# Mutations in a nanobody designed against a DUF5615 domain-containing protein

Target, a DUF5615 domain-containing protein: MSRIRLYLDEDTIKAALIQALRSADLDVVTVADVNRLGYSDEDQLLWAIEQGRIIYSFNIGDFCHLHRDFMVQEISHAGIILVPQQKYSIGQQLQGLLKLVSQYSAEDMINQLLFLSYYIEQK

Starting nanobody, numbered sequentially along the chain: EVQLVESGGGLVQPGGSLTLSCAASGFPVSEYETAWYRQAPGKKRELVAGIYIDGGTYYMDSVKGRFTISRDNAKNSVYLQMNSLRAEDTAVYYCATYRSSSDYIGVVWGQGTLVTVSS

Here is the predicted structure of the unmutated complex.
């Protein structure tokens, strides 16, 4: 079973968030790291599939539509994690991602769309 | 200048207790999230506990129920109370503050304080 590897879209690229995730030993690559800024959400999802990486994005509307379209068209994807923009702090996102990664393998994430909110401890 | 300084590490027996302090200067701790990390010899750095701006706290499973993070705004400090210490808690402990001021500064780290739990 393979560990989850993340691909952060352009709306999630904050230096403090990226450093916090990497400092906690999460495998993180951003669209900026691979020179894919400005590509469409569909292009990003297709690239993430090729890389075996799970998308992490604030763009809930677009990725919900893409997920539905891919499943209807029987096109597989490597997984999508969605989180509301500006709702959760860096620590909340970190804690939620660490919990999610502890519960699922990369293989478990294939064709899955999950909301990080379910993994963030409320208190 | 922004700075974090950890203190309170030392040698302690299994089952013992220590209080770590993280003194901040150059910014108020009340305005930023703070977390404690640790790195044991030959291991990767790992998250231990954190405290949000609103005062809410979280703990990794390995320390839940044994460690308590707290913040004292008047002293501009964050603390980690460590109880029921075990040999596997031996590590250098770091405090870190998550800053996103103008997306210029990422995570601010202290230099660390060594905790050794030895039977």

All structures and effects reported here came from computational predictions of the interface, not from measurements.

1. The first design introduced Y52W into CDR2 of the starting nanobody, which served as the parent sequence. Y52 rested against G91 and Q92 in a target helix. Compared with the parent, the variant was predicted to bind more weakly, and it was dropped. Its binding pose was uncertain, but the larger indole ring may have fitted poorly against the helix.

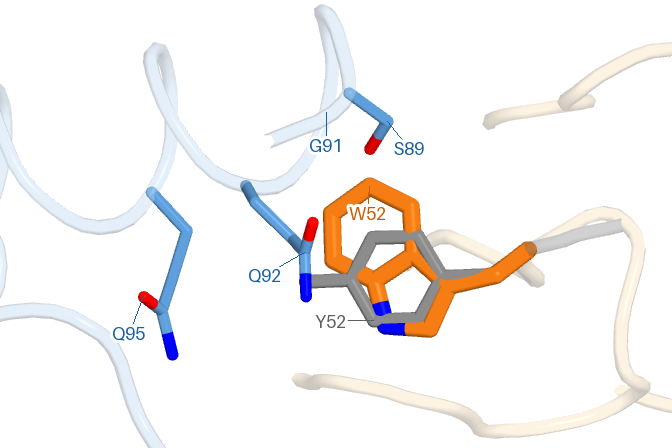
Y52W laid onto the parent's pose, with the old side chain in gray, the new one in orange and target residues S89, G91, Q92 and Q95 in blue. Each close-up shows one of several predicted models, with close polar atoms joined by dashes; a bond that most other predictions lack is treated as absent in the text.

2. V107L lengthened a CDR3 side chain that lay against target Q19 and A20, at a position whose backbone hydrogen-bonded to Q19. Predicted binding remained about the same, and valine stayed. Leucine made the same contacts, although binder E33 lost its hydrogen bond to the backbone of target I90. The site apparently had room for an extra carbon but gained little from it.

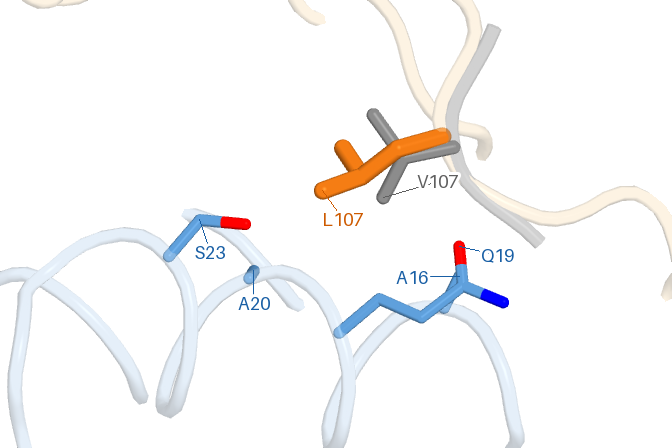
V107L beside target residues A16, Q19, A20 and S23.

3. Y98R/D103S changed two CDR3 residues. Y98 touched target A20, I90 and G91, while D103 had no consistent partner on the target. After these mutations, the computed affinity was lower, and neither was kept. The variant could not be placed reliably. Losing a ring that bridged two target helices was a plausible cause, though this design could not separate the mutations.

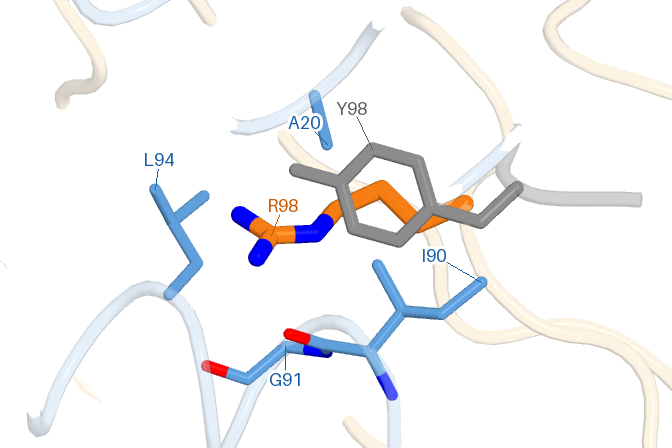
Y98R superimposed on the parent's pose, near target A20, I90, G91 and L94.

4. Y58G/G106Y removed a tyrosine from CDR2 and added one to CDR3. Y58 lay against target G91 and Q95, and G106 only grazed target A15, A16 and Q19. Against the parent sequence, the variant was modelled as a weaker binder and was set aside. No dependable pose emerged. The missing ring may have cost contact area, or the added one may have crowded the target.

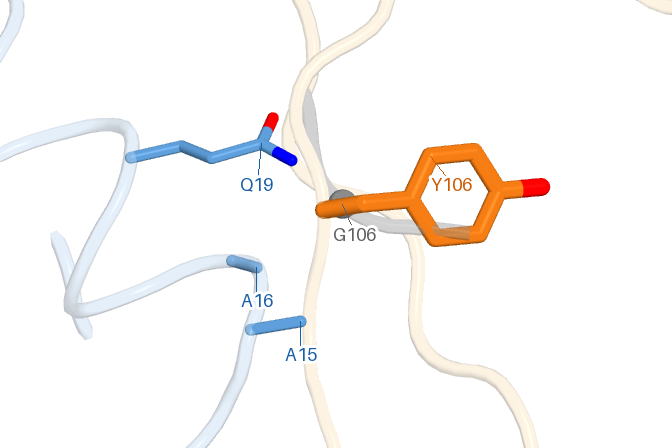
G106Y overlaid on the parent's pose, with target A15, A16 and Q19.

5. Y52T/D103V shortened the CDR2 residue that met target G91 and Q92, and replaced a CDR3 aspartate that had no stable target contact. Relative to the parent, predicted binding was essentially unchanged, and the pair was not adopted. The pose was uncertain. The result suggested that a ring at position 52 was dispensable, unless D103V had compensated for its loss.

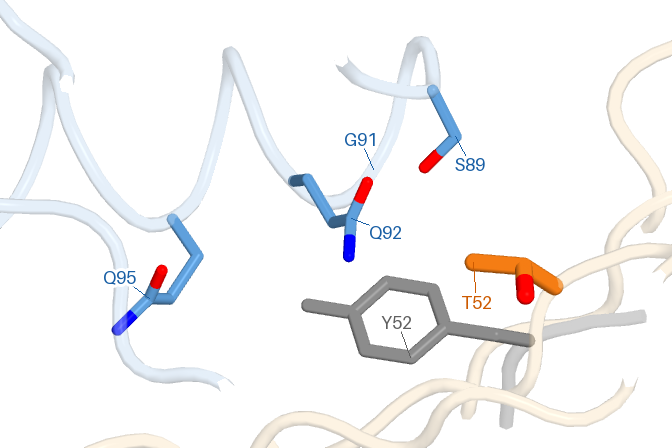
Y52T next to target S89, G91, Q92 and Q95.

6. Y98R was tested alone, replacing the CDR3 ring that contacted target A20, I90 and G91. With this mutation, the expected affinity was lower, so tyrosine was retained. Although it gave no reliable pose, the design showed that Y98R could cause a predicted loss without D103S. A flexible, charged arginine was probably a poor match for this nonpolar patch.

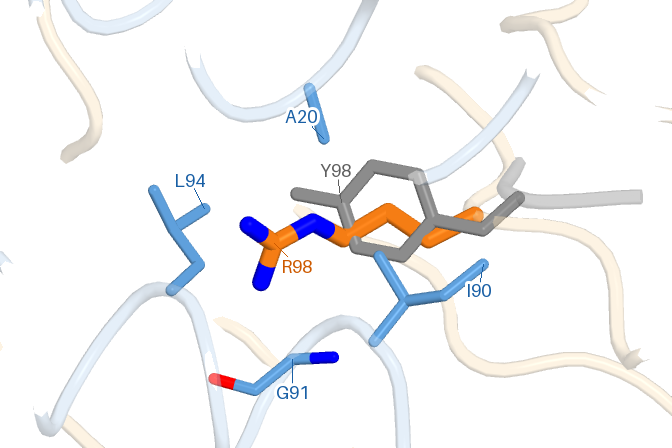
Y98R laid onto the parent's pose among target A20, I90, G91 and L94.

7. S100D placed a negative charge in CDR3, where serine had made no lasting contact with the target. The variant was predicted to bind far more tightly than the parent, and it became the new parent sequence. Aspartate made no lasting contact either, so the contacts did not explain the gain. An effect on the loop's shape or net charge was possible.

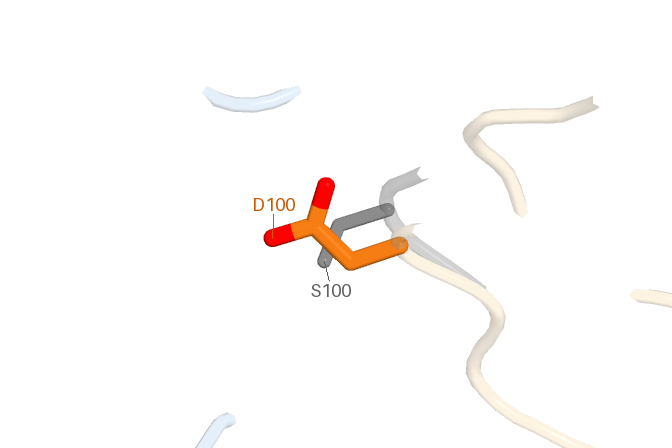
S100D, with no target residue near enough to be drawn.

8. I105V, made on the parent now carrying S100D, trimmed a CDR3 residue that brushed target A15 and A16. Modelled binding held at about the parent's level, and isoleucine stayed. Valine settled against target A15. Both side chains are nonpolar and branched near the backbone, which may have made them interchangeable at this lightly engaged position.

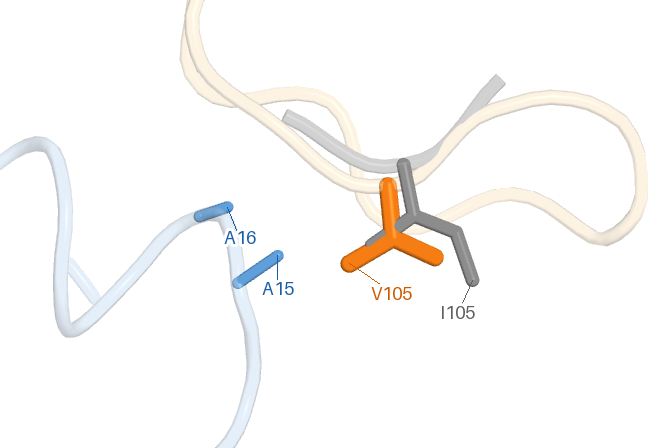
I105V alongside target A15 and A16.

9. V107T exchanged a methyl group for a hydroxyl in CDR3. In this parent, V107 contacted target A16, Q19 and A20 and formed a backbone hydrogen bond to Q19. After V107T, the predicted affinity was far lower, and the mutation was rejected. The new contacts could not be assigned with confidence. Because threonine resembles valine in shape, and leucine had been tolerated, the likely problem was polarity: burying a hydroxyl is costly unless it finds a hydrogen-bond partner.

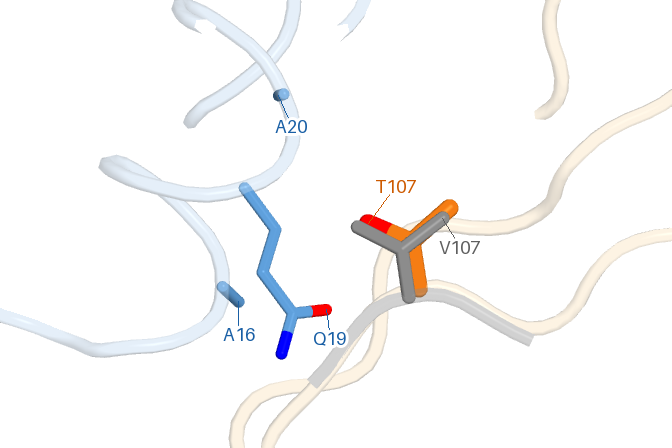
V107T with target residues A16, Q19 and A20.

10. Y52T/Y58E replaced two CDR2 tyrosines that both touched target G91, with Y52 also reaching Q92 and Y58 reaching Q95. Compared with the parent sequence, the variant was computed to bind far more weakly and was discarded. Its placement was uncertain. The earlier tolerance of Y52T/D103V cast suspicion on Y58E, which traded a broad ring for a charge, but the parent had since changed and Y58E was not tested alone.

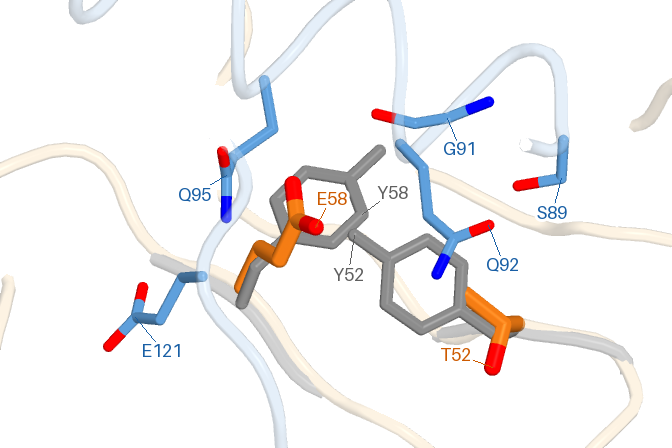
Y52T/Y58E superimposed on the parent's pose, near target S89, G91, Q92, Q95 and E121.

11. T57E added an acidic side chain to CDR2, at a position with no regular target contact. Predicted binding stayed close to that of the parent, which was retained. The glutamate only just reached target K123. Opposite charges can attract, but such a glancing encounter, probably screened by water, seemed to contribute little.

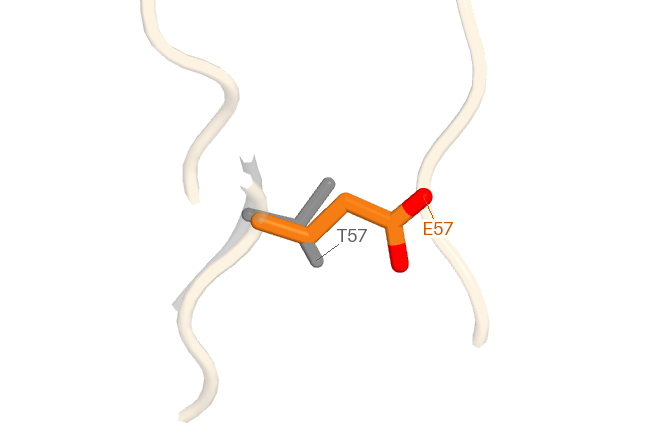
T57E, with no target residue close enough to appear.

12. E33L put a nonpolar side chain in CDR1, where glutamate had hydrogen-bonded to target S89 and to the backbone of I90 and G91. The modelled affinity was much lower afterward, so glutamate was kept. No trustworthy pose was obtained. Target I90 and G91 begin a helix, where backbone NH groups typically lack partners. The carboxylate probably capped those groups, which leucine's side chain cannot do.

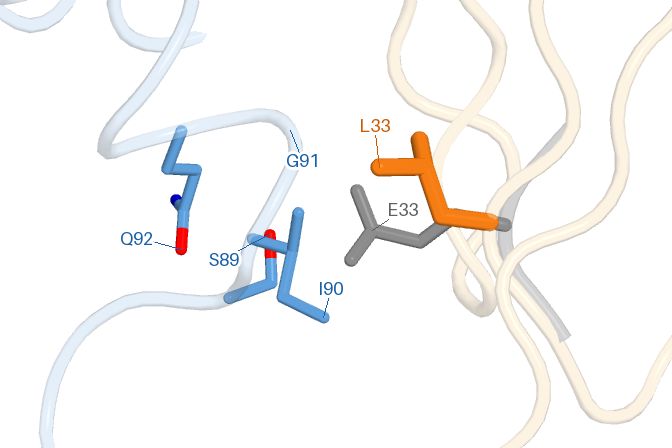
E33L overlaid on the parent's pose, beside target S89, I90, G91 and Q92.

13. Y52R/Y58S substituted a long basic residue and a small polar one for the CDR2 rings covering target G91, Q92 and Q95. The variant was expected to bind far more weakly than the parent and was not carried forward. Its pose was unresolved. Glycine leaves a flat patch on a helix that rings can cover well, and losing that cover may have mattered, though neither mutation's share could be isolated.

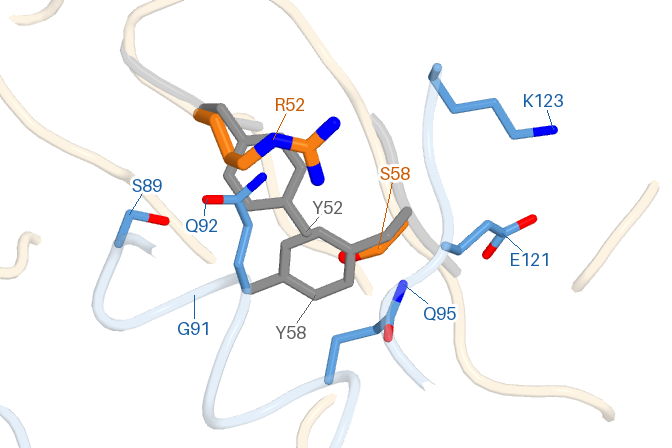
Y52R/Y58S laid onto the parent's pose, with target S89, G91, Q92, Q95, E121 and K123.

14. Y98Q introduced a neutral amide in place of the CDR3 ring, which in this parent rested on target A20 and I90. Predicted binding deteriorated sharply, and the parent sequence stood. The variant had no convincing pose. Since both glutamine and arginine fared worse than tyrosine, lost ring packing was a likelier shared explanation than positive charge alone.

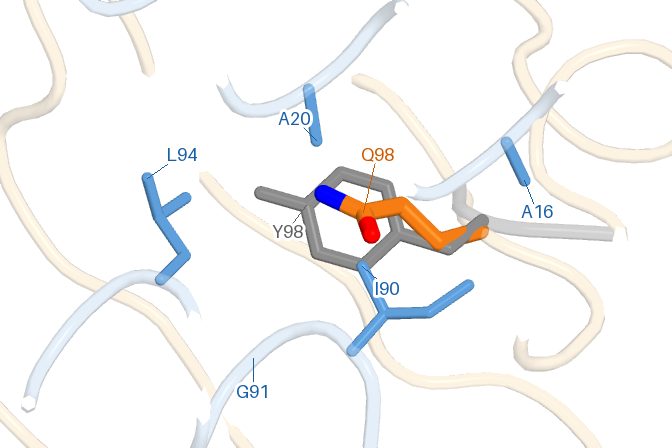
Y98Q superimposed on the parent's pose, among target A16, A20, I90, G91 and L94.

15. T57S/R99L combined a small change in CDR2 with removal of a positive charge in CDR3. T57 had no persistent target contact, and R99 merely skimmed target A16. After these mutations, the predicted affinity was far higher, and both joined S100D in a new parent sequence. S57 still lacked a steady partner and L99 still only skimmed A16, so their contacts left the gain unexplained. Leucine may have favored a better loop shape, but neither mutation could be credited alone.

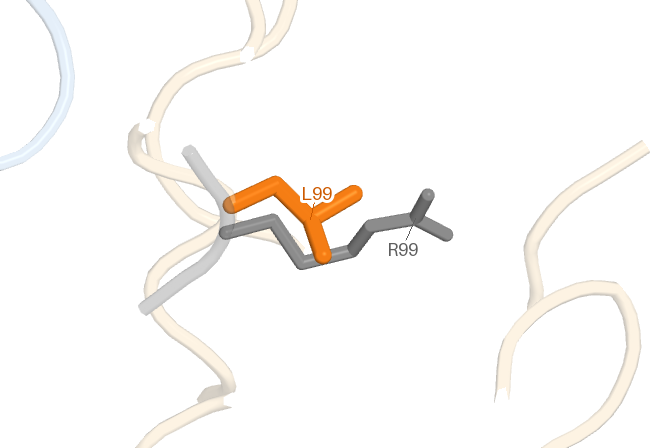
R99L, with no target residue within drawing range.

16. L99R/V107Y restored arginine at one CDR3 position and placed a large ring at another. L99 had lightly touched target A16, while V107 lay against A16 and Q19 and hydrogen-bonded to Q19 through its backbone. Against the new parent, the variant was predicted to bind much more weakly and was dropped. Its pose was unreliable. The reversion may have undone the preceding gain, tyrosine may have been too bulky, or both.

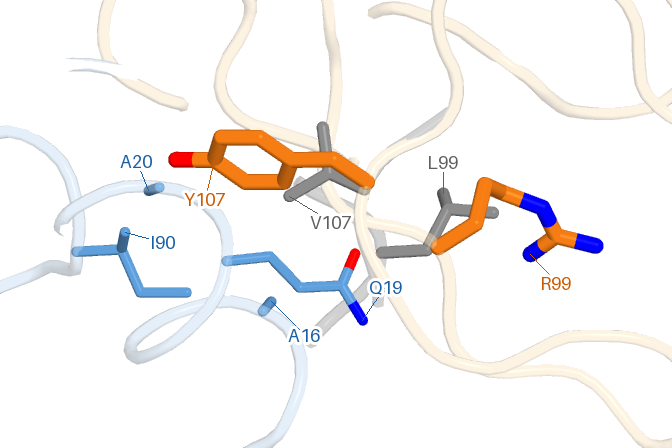
L99R/V107Y overlaid on the parent's pose, near target A16, Q19, A20 and I90.

17. D100V/S102W made two CDR3 positions more hydrophobic. In the current parent, D100 had come to rest against target I90, whereas S102 had no stable target contact. Computed binding deteriorated greatly, and the parent was kept. V100 still touched I90, W102 found no steady partner, and binder E33 lost its hydrogen bond to the I90 backbone. That bond had also disappeared with V107L at little predicted cost, so it was unlikely to be the whole cause. Losing the charge or adding the bulky ring may have disturbed the loop.

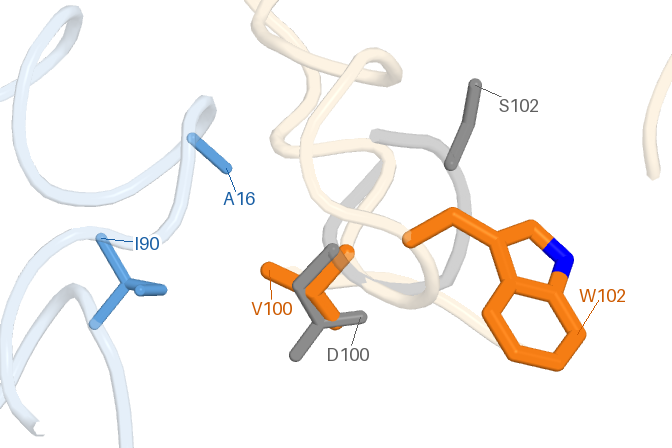
D100V/S102W with target A16 and I90.

The best design overall was design 15, which carried T57S/R99L/S100D. It had a confidently modelled interface and was predicted to bind far more tightly than the starting nanobody.

Final sequence: EVQLVESGGGLVQPGGSLTLSCAASGFPVSEYETAWYRQAPGKKRELVAGIYIDGGSYYMDSVKGRFTISRDNAKNSVYLQMNSLRAEDTAVYYCATYLDSSDYIGVVWGQGTLVTVSS

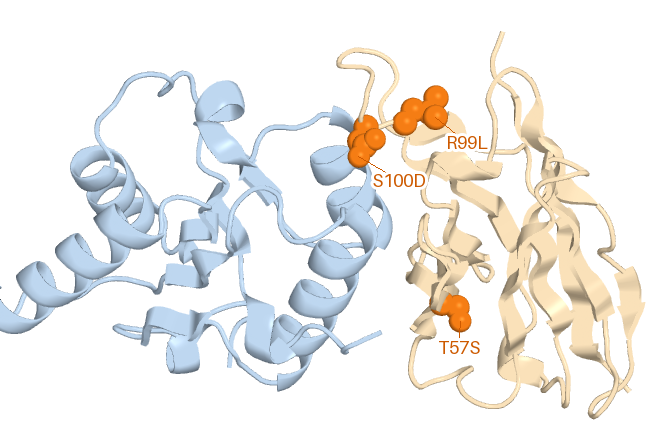
The whole final complex, with the target in pale blue, the binder in pale orange and the T57S/R99L/S100D side chains as orange spheres.

For this target, the predictions favored a binder that paired a polar anchor with nonpolar cover over two helices. The anchor was binder E33, which hydrogen-bonded to target S89 and the backbone of I90 and G91. The cover came from Y98 across target A20 and I90, and from an aliphatic residue at 107, valine or leucine, against target Q19. In CDR2, Y58 lay on target G91 and Q95, and every design that replaced it fared worse, though always alongside another mutation. Y52 seemed more negotiable, although in the final model it touched target G91, Q92 and K123 and hydrogen-bonded to Q95.

Framework residues completed the modelled interface but were never varied. Binder Y37 and W109 met target S23, L47 met target L94 and L98, and K44 and K64 formed salt bridges with target D25 and E121, respectively, with K44 also near the like charge of target R3.

The predictions also favored aspartate at 100 and the S57/L99 pair, so positions with little direct contact deserved attention. They disfavored leucine at 33, tryptophan at 52, arginine or glutamine at 98, threonine at 107, and the removal of both Y52 and Y58.